# Mutating a nanobody against a Nibrella DUF7683 protein

The target was a DUF7683 domain-containing protein from Nibrella, possibly a single domain of it.

Target sequence: MNTNVREYAVRRVVTVFDKDTEEFITFFTLQNFTLHEYIYWFDVPQDDPFMYDFYEISPVNAHIMADEDILFDFDRNIYYVECSQVVEMYE

Starting nanobody, numbered sequentially along the chain: QVQLQESGGGLVQAGGSLRLSCAASGSTSSILATGWYRQAPGKEREQVAGISRDGYTYYADSVKGRFTISRDNDTVYLQMNSLKPEDTAVYYCAAFLYAEGGGRRAVFYWGQGTQVTVSS

Folding the sequences together gives this model.
Amino acid sequence: MNTNVREYAVRRVVTVFDKDTEEFITFFTLQNFTLHEYIYWFDVPQDDPFMYDFYEISPVNAHIMADEDILFDFDRNIYYVECSQVVEMYE
Amino acid sequence: QVQLQESGGGLVQAGGSLRLSCAASGSTSSILATGWYRQAPGKEREQVAGISRDGYTYYADSVKGRFTISRDNDTVYLQMNSLKPEDTAVYYCAAFLYAEGGGRRAVFYWGQGTQVTVSS
């Protein structure tokens, strides 16, 4: 058993979708991601211990991203914290 | 699968201009946004600019007014004007998409990077 499990090559992002059309608008790369703090505020279930699924940002949990340069408008948009795989393609 | 190829880097004097290109190939219709990132020696890679499929653009404060991102079909450009020595870095193109298959799987594809060196 590997007791020293670590987050693999991923980037944590905030994705933005239009609330009415459900279309993707943009994303932001999180500069300050702390796994334990995010698990707590997003109530991440124990079967996702590295928070690899996507989770909706709401007024209840948005404050943990106060040091990110993101202006939330929950009346117009839906926001998620997501985990993105990093894939590099070399010639 | 998406492949990205950057070009247009080089050596330029301060105050000069360069235009970077990022040509995408493969499953390019899946791309939701393309961005430029840069990494200077000893620093973390930072997002410099981005453009979404719908045309929304982002610029880091350090480059606003000097850099312009644009897209023509599968090629994304970064026009860099009024270059400063602190802009010296390897510039990377990255594409963001959801991979096909079951579930929601966010993916970044990255190019190999192109060096920009701005001499004082």
């Amino acid at each position: 058993m590997n007791t020293n499990v670590r987050e693999y090559a991923v980037r944590r992002v905030v994705t933005v979708f239009d609330k009415d059309t459900e279309e993707f608008i943009t994303f932001f790369t999180l500069q300050n991601f702390t796994l334990h703090e995010y698990i707590y505020w997003f109530d991440v279930p124990q079967d996702d211990p590295f928070m690899y699924d996507f989770y909706e940002i709401s007024p209840v949990n948005a404050h943990i991203m106060a040091d990110e340069d993101i202006l939330f408008d929950f009346d117009r948009n839906i926001y998620y914290v997501e985990c993105s795989q990093v894939v590099e393609m070399y010639e | 699968q998406v492949q990205l190829q950057e070009s247009g880097g080089g050596l330029v004097q301060a105050g000069g201009s360069l235009r970077l290109s990022c040509a995408a190939s493969g499953s390019t219709s899946s791309i939701l946004a393309t961005g430029w990132y840069r990494q200077a020696p000893g620093k973390e890679r930072e997002q410099v600019a981005g453009i979404s499929r719908d045309g929304y653009t982002y610029y880091a404060d350090s480059v606003k007014g000097r850099f312009t991102i644009s897209r023509d079909n599968d090629t994304v450009y970064l026009q860099m004007n009024s270059l400063k020595p602190e802009d010296t870095a390897v510039y990377y193109c990255a594409a963001f998409l959801y991979a096909e298959g079951g579930g929601r799987r966010a993916v970044f594809y990255w190019g190999q990077g192109t060096q920009v060196t701005v001499s004082s």

The structures here were computed rather than measured, so every effect on binding is a prediction.

## 1. Positions 52, 96 and 107

Changing the nanobody's serine 52 to arginine, phenylalanine 96 to proline and valine 107 to leucine made predicted binding far weaker. The starting design remained the baseline, the best design so far.

In the CDR2 loop, Ser52 had hydrogen-bonded to the backbone of target Ile25. In CDR3, Phe96 had rested on target Thr15, Phe24 and Phe27, while Val107 only grazed the surface. The mutant had no reliable pose, though proline's small ring and rigid backbone seemed a poor replacement for phenylalanine.

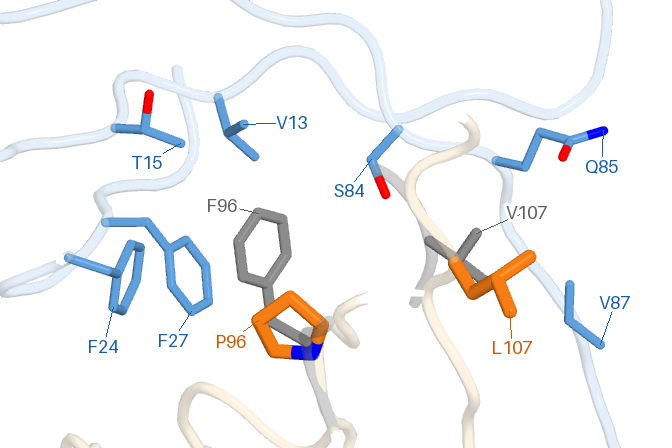
Phenylalanine 96 to proline and valine 107 to leucine, overlaid on the baseline pose near target Phe24, Phe27 and Gln85, with old side chains gray, new ones orange and target residues blue. Dashes in these pictures mark polar contacts in a single prediction; the text counts only contacts that most of the models share.

## 2. Positions 32, 106 and 108

With leucine 32 to aspartate, alanine 106 to leucine and phenylalanine 108 to alanine, the design ranked worse.

Leu32, in CDR1, had leaned on target Phe24, an unwelcoming neighbor for a charge. In CDR3, Ala106 and Phe108 had formed backbone hydrogen bonds with the target's Gln85 to Val87 stretch, and Phe108 also covered target Arg11, Val13, Phe27 and Ser84. Alanine could supply little of that coverage, but the mutant's placement was too uncertain to confirm a cause.

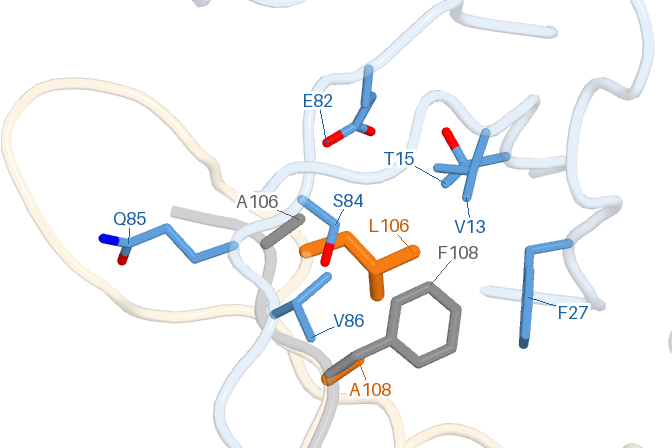
Phenylalanine 108 to alanine and alanine 106 to leucine, overlaid on the baseline pose near target Val13, Phe27 and Ser84.

## 3. Positions 32, 56 and 104

A mutant combining leucine 32 to proline, tyrosine 56 to arginine and arginine 104 to glutamine ranked far worse.

CDR2's Tyr56 had lain against target Ile25. CDR3's Arg104 had stretched across target Phe17, Phe54 and Tyr80 and formed a salt bridge with target Glu82, which neutral glutamine could not reproduce. With three changes and no dependable pose, the cause stayed open.

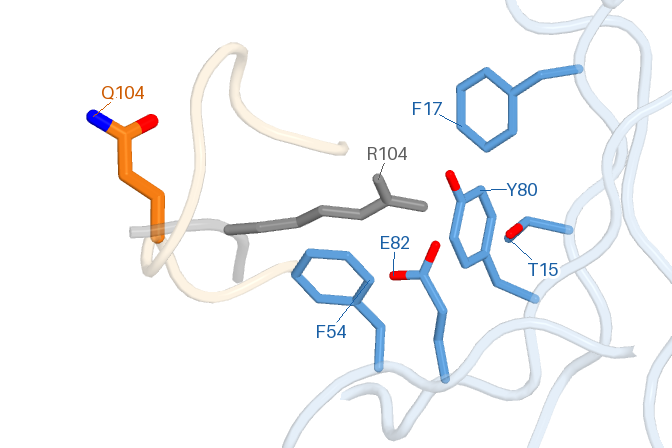
Arginine 104 to glutamine, overlaid on the baseline pose near target Phe17, Phe54, Tyr80 and Glu82.

## 4. Positions 32 and 109

Predicted binding was much weaker after changing leucine 32 to phenylalanine and tyrosine 109 to arginine.

Both original residues had hydrophobic partners: target Phe24 for Leu32, and target Val87 for CDR3's Tyr109. The larger side chain at 32 may have fitted badly, or the charge at 109 may have suited valine poorly. No trustworthy pose emerged to distinguish these possibilities.

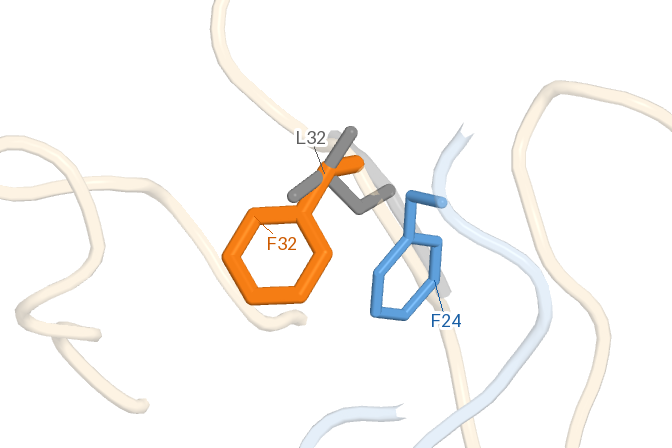
Leucine 32 to phenylalanine, shown with target Phe24.

## 5. Positions 33 and 58

Changing alanine 33 to glycine and tyrosine 58 to asparagine made predicted binding stronger, and this mutant became the baseline.

Tyr58, in CDR2, had no consistent partner. Asn58 hydrogen-bonded to the backbone of target Phe27 and sat against target Phe28, its short amide apparently suiting an exposed strand backbone. In CDR1, Ala33 had touched target Phe24 and Phe27, whereas glycine only brushed Phe27.

Nearby, the nanobody's Tyr37 and Gln47 settled against target Thr29, and its Ser52 against target Thr26. The smaller residues may have let this face sit closer, though their contributions could not be separated.

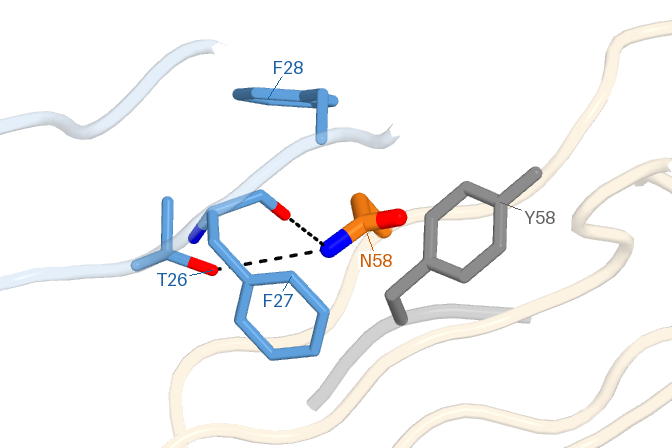
Tyrosine 58 to asparagine, shown with target Thr26, Phe27 and Phe28.

## 6. Positions 52, 104 and 106

The combination of serine 52 to aspartate, arginine 104 to tyrosine and alanine 106 to methionine ranked far worse and yielded no convincing pose.

Ser52 had contacted target Ile25 and Thr26, and aspartate brought a charge to that close approach. Tyrosine removed the charge that had paired with target Glu82, while methionine added bulk where Ala106 met target Ser84. Any of these could have mattered.

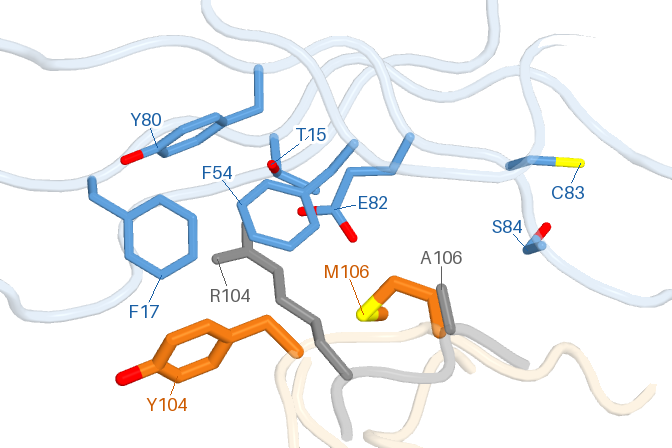
Arginine 104 to tyrosine and alanine 106 to methionine, overlaid on the baseline pose near target Phe54, Glu82 and Ser84.

## 7. Positions 33 and 35

Two CDR1 mutations, glycine 33 to serine and glycine 35 to arginine, left predicted binding far weaker.

Both glycines had made only glancing contact with target Phe27. The mutant could not be placed reliably, but a long, charged arginine may have been hard to accommodate beside that ring.

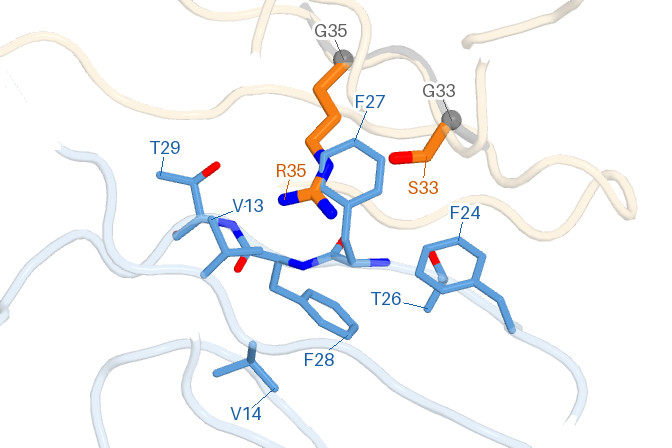
Glycine 35 to arginine and glycine 33 to serine, overlaid on the baseline pose near target Phe24, Phe27 and Thr29.

## 8. Positions 56 and 108

With tyrosine 56 to asparagine and phenylalanine 108 to glutamate, the design ranked better and took over as the baseline.

Glu108 gave up phenylalanine's contacts with target Val13 and Phe27. In exchange, it formed a salt bridge with target Arg11, hydrogen-bonded to target Ser84 and touched target Val86, keeping the backbone bonds to Gln85 and Val87. Asn56 rested on target Ile25 as tyrosine had. The new charge pairing was a plausible source of the gain, although it was never tested alone.

The nanobody's Tyr37 and Gln47 also shifted from target Thr29 toward Phe27, and its Ser52 gained contact with target Phe24.

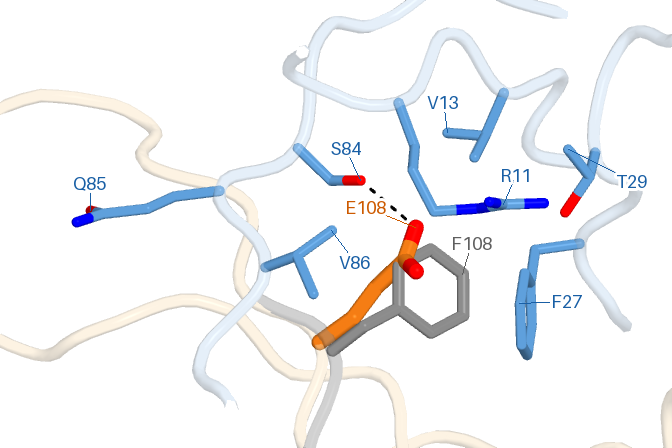
Phenylalanine 108 to glutamate, shown with target Arg11, Val13, Phe27 and Ser84.

## 9. Positions 98 and 108

Changing tyrosine 98 to arginine and glutamate 108 to leucine produced a far worse ranking.

CDR3's Tyr98 had packed against target Phe17 and Glu82 and hydrogen-bonded to the latter. Arginine might in principle pair with that glutamate, but no credible pose supported this. Leucine, meanwhile, could offer neither the salt bridge to target Arg11 nor the hydrogen bond to target Ser84.

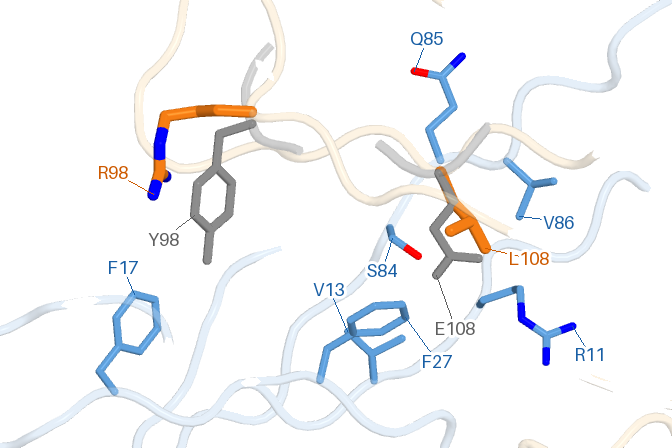
Glutamate 108 to leucine and tyrosine 98 to arginine, overlaid on the baseline pose near target Arg11, Phe17 and Ser84.

## 10. Positions 96, 104 and 106

Predicted binding became much weaker with phenylalanine 96 to leucine, arginine 104 to valine and alanine 106 to glutamine.

Leucine kept a hydrophobic side chain where Phe96 had met target Phe24 and Phe27. Valine lacked arginine's reach and its charge for target Glu82, and glutamine enlarged the residue facing target Ser84. The uncertain pose left these effects unresolved.

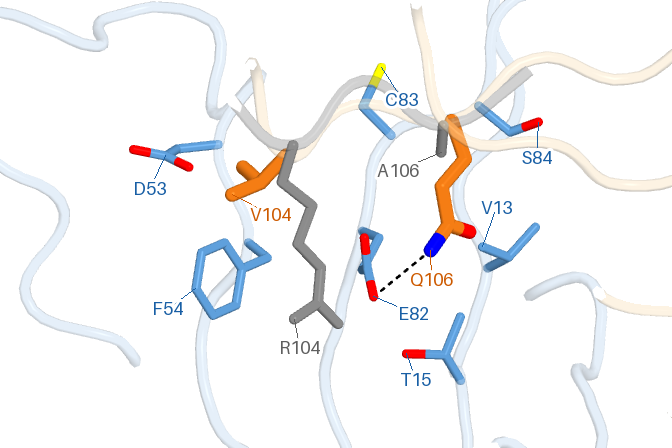
Alanine 106 to glutamine and arginine 104 to valine, shown with target Phe54, Glu82 and Ser84.

## 11. Positions 106, 108 and 109

A mutant carrying alanine 106 to arginine, glutamate 108 to leucine and tyrosine 109 to tryptophan ranked far worse.

All three sat in the CDR3 segment that ran alongside target Ser84 to Val87. Losing the salt bridge to target Arg11 while enlarging the residues on either side may have disturbed that pairing, though the model gave no firm pose.

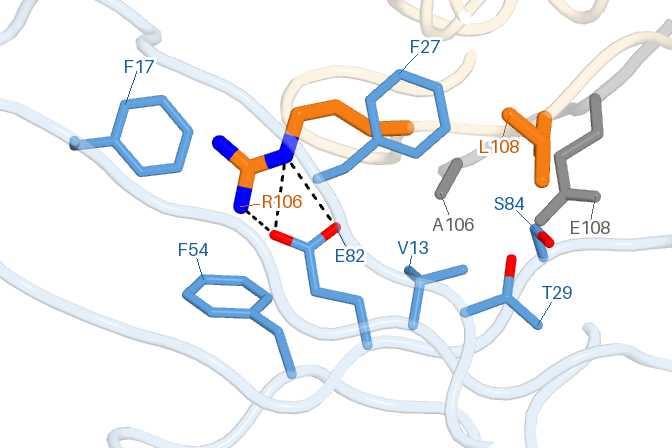
Glutamate 108 to leucine and alanine 106 to arginine, shown with target Val13, Phe27, Glu82 and Ser84.

## 12. Positions 107 and 109

After valine 107 to asparagine and tyrosine 109 to methionine, predicted binding was weaker.

Asn107, like valine, only skimmed the target, and Met109 kept tyrosine's contact with target Val87. Farther away, the nanobody's Ser52 lost its packing against target Phe24. These small differences did not clearly explain the decline.

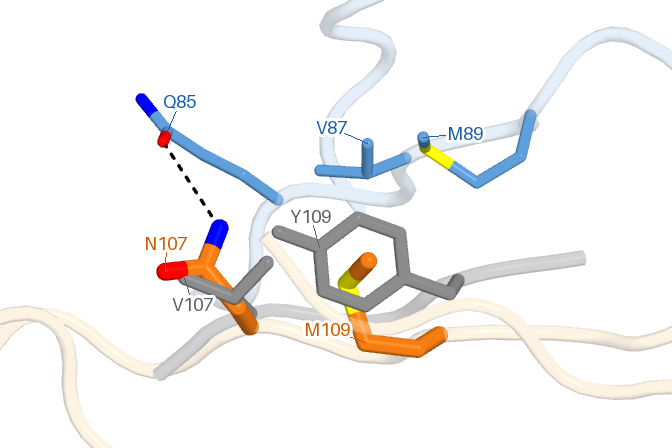
Valine 107 to asparagine and tyrosine 109 to methionine, shown with target Gln85, Val87 and Met89.

## 13. Positions 98 and 108

Pairing tyrosine 98 to arginine with glutamate 108 to asparagine gave a design that ranked far worse, with no settled pose.

Asparagine was polar, unlike the leucine in mutant 9, but it too lacked a negative charge for target Arg11. Both mutants also removed the tyrosine ring from target Phe17, so neither isolated the responsible position.

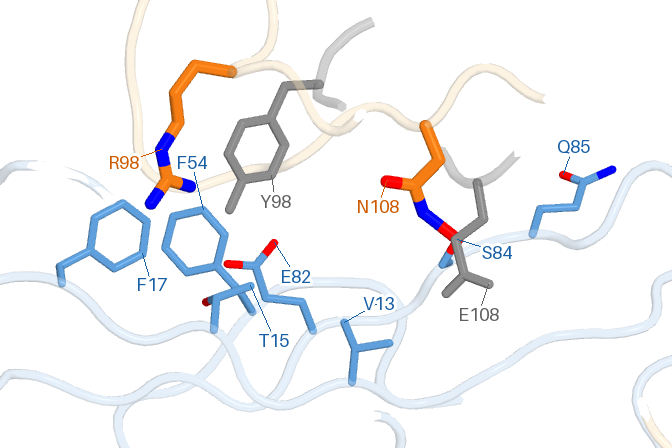
Glutamate 108 to asparagine and tyrosine 98 to arginine, shown with target Phe17, Glu82 and Ser84.

## 14. Positions 32, 56 and 109

Leucine 32 to tyrosine, asparagine 56 to aspartate and tyrosine 109 to isoleucine together made predicted binding far weaker.

The original residues had touched target Phe24, Ile25 and Val87, respectively. Aspartate added negative charge to a loop whose Asp54 had lain near target Glu23 in the starting design, so repulsion was conceivable. Without a reliable pose, altered packing at 32 or 109 was just as plausible.

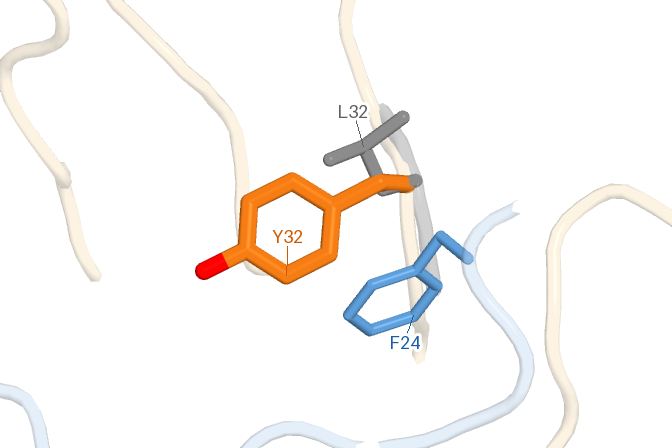
Leucine 32 to tyrosine, overlaid on the baseline pose beside target Phe24.

## 15. Positions 58 and 106

The design ranked far worse with asparagine 58 to tyrosine and alanine 106 to arginine, and its placement became uncertain.

In the current baseline, Asn58 touched and hydrogen-bonded to target Thr26, and the mutation restored a tyrosine that had originally found no steady partner. Arginine at 106 may also have crowded target Ser84, beside the backbone bond to Gln85.

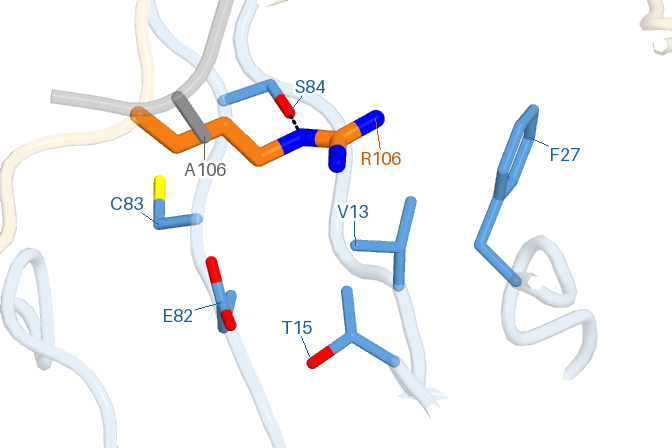
Alanine 106 to arginine, shown with target Glu82, Cys83 and Ser84.

## 16. Positions 56 and 96

Changing asparagine 56 to histidine and phenylalanine 96 to arginine led to much weaker predicted binding.

Histidine altered the residue resting on target Ile25. Arginine put a charge where Phe96 had met target Thr15, Phe24 and Phe27, and burying it in that largely nonpolar patch was probably costly. No dependable structure was available to check this.

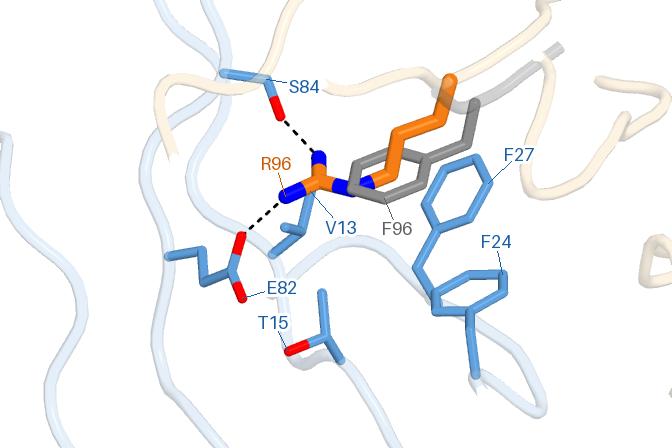
Phenylalanine 96 to arginine, shown with target Thr15, Phe24 and Phe27.

## 17. Positions 98 and 106

With tyrosine 98 to asparagine and alanine 106 to serine, the mutant ranked far worse and had no clear pose.

Asparagine may have been too short to cover target Phe17 and reach target Glu82. Serine added only a hydroxyl beside target Ser84, but even that modest change could not be ruled out.

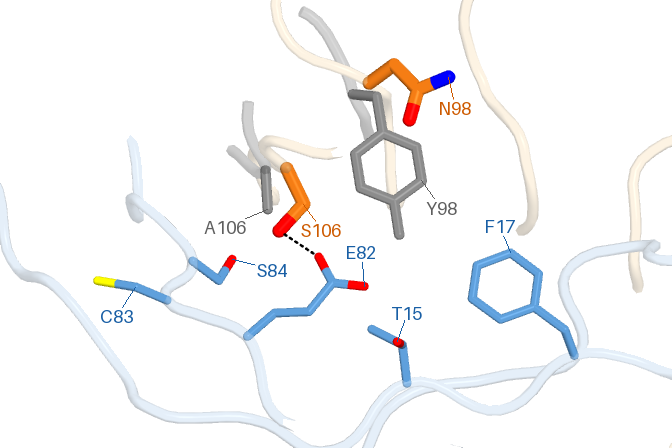
Alanine 106 to serine and tyrosine 98 to asparagine, shown with target Phe17, Glu82 and Ser84.

## 18. Positions 98 and 104

Predicted binding was far weaker for tyrosine 98 to lysine combined with arginine 104 to phenylalanine.

Lys98 made no lasting contact. Phe104 left arginine's site for a patch formed by target Val10, Tyr52, Cys83 and Gln85. Neither position now engaged target Phe17 or Glu82, a loss that may have outweighed the new packing. The nanobody's Gln47 also lost its hydrogen bond to target Phe27, and its Ser52 slipped off target Phe24.

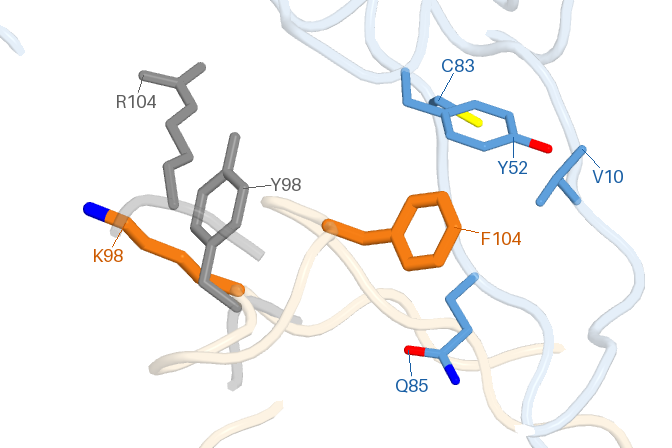
Arginine 104 to phenylalanine and tyrosine 98 to lysine, with the baseline overlaid on the new pose near target Val10, Tyr52, Cys83 and Gln85.

## 19. Positions 35, 96 and 104

Changing glycine 35 to asparagine, phenylalanine 96 to leucine and arginine 104 to tryptophan made predicted binding far stronger, and the mutant became the baseline.

Gly35 had lacked a steady partner, whereas Asn35 packed against target Phe27 and hydrogen-bonded to its backbone. The nanobody's Tyr37 lost contact with that residue. Leu96 no longer reached target Thr15 but stayed on Phe24 and Phe27. Its presence here suggested that leucine alone had not doomed mutant 10.

Trp104 occupied the same patch as Phe104 in mutant 18 and added a hydrogen bond to the backbone of target Cys83, which an indole can donate and a phenyl ring cannot. Meanwhile, the nanobody's Arg105 took over the contact with target Phe54 and the salt bridge to target Glu82, and Tyr98 stayed in place. The design thus seemed to gain a new patch while keeping much of the old one, although no single mutation could be credited.

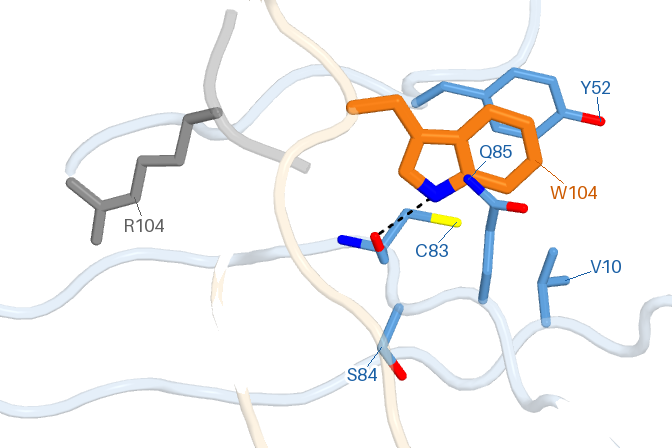
Arginine 104 to tryptophan, with the previous baseline overlaid on the new pose near target Val10, Tyr52, Cys83 and Gln85.

## What the predictions favored

Mutant 19 was the best design overall, ranking far better than the start, with a confidently modeled interface. It carried the mutations from mutants 5, 8 and 19.

Final sequence: QVQLQESGGGLVQAGGSLRLSCAASGSTSSILGTNWYRQAPGKEREQVAGISRDGNTNYADSVKGRFTISRDNDTVYLQMNSLKPEDTAVYYCAALLYAEGGGWRAVEYWGQGTQVTVSS

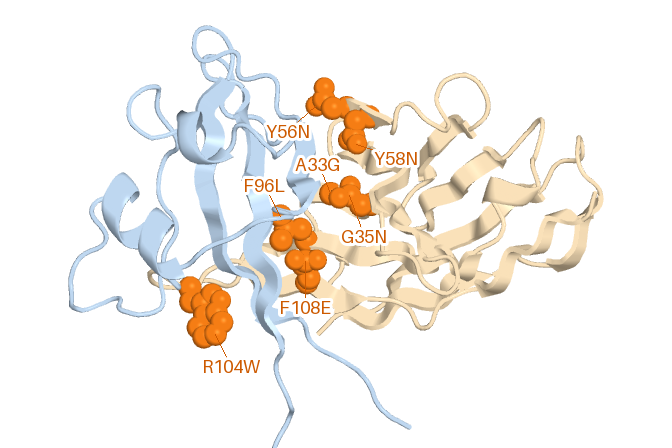
The final complex, with the target pale blue, the nanobody pale orange and side chains that differ from the start as orange spheres.

The predictions favored a CDR3 that paired backbone to backbone with target Gln85 and Val87 and matched the nearby charges, with Glu108 facing target Arg11 and Arg105 facing target Glu82. They also favored large rings in specific places: Tyr98 on target Phe17 and Glu82, Trp104 between target Val10, Tyr52, Cys83 and Gln85, and Tyr109 on target Val87.

Around target Phe24 to Phe28, the preferred side chains were more compact. Leucines at nanobody positions 32 and 96 supplied hydrophobic packing, while Asn35, Gln47 and Asn58 supplied neutral hydrogen bonds, alongside Gly33, Ser52 and Asn56.

The changes to avoid, according to these models, were enlarging Ala106, replacing Leu32, Tyr98 or Tyr109, neutralizing Glu108, and introducing charges at nanobody positions 35, 52, 56 or 96. Because every mutant changed several residues, these preferences were better supported as combinations than as rules for individual positions.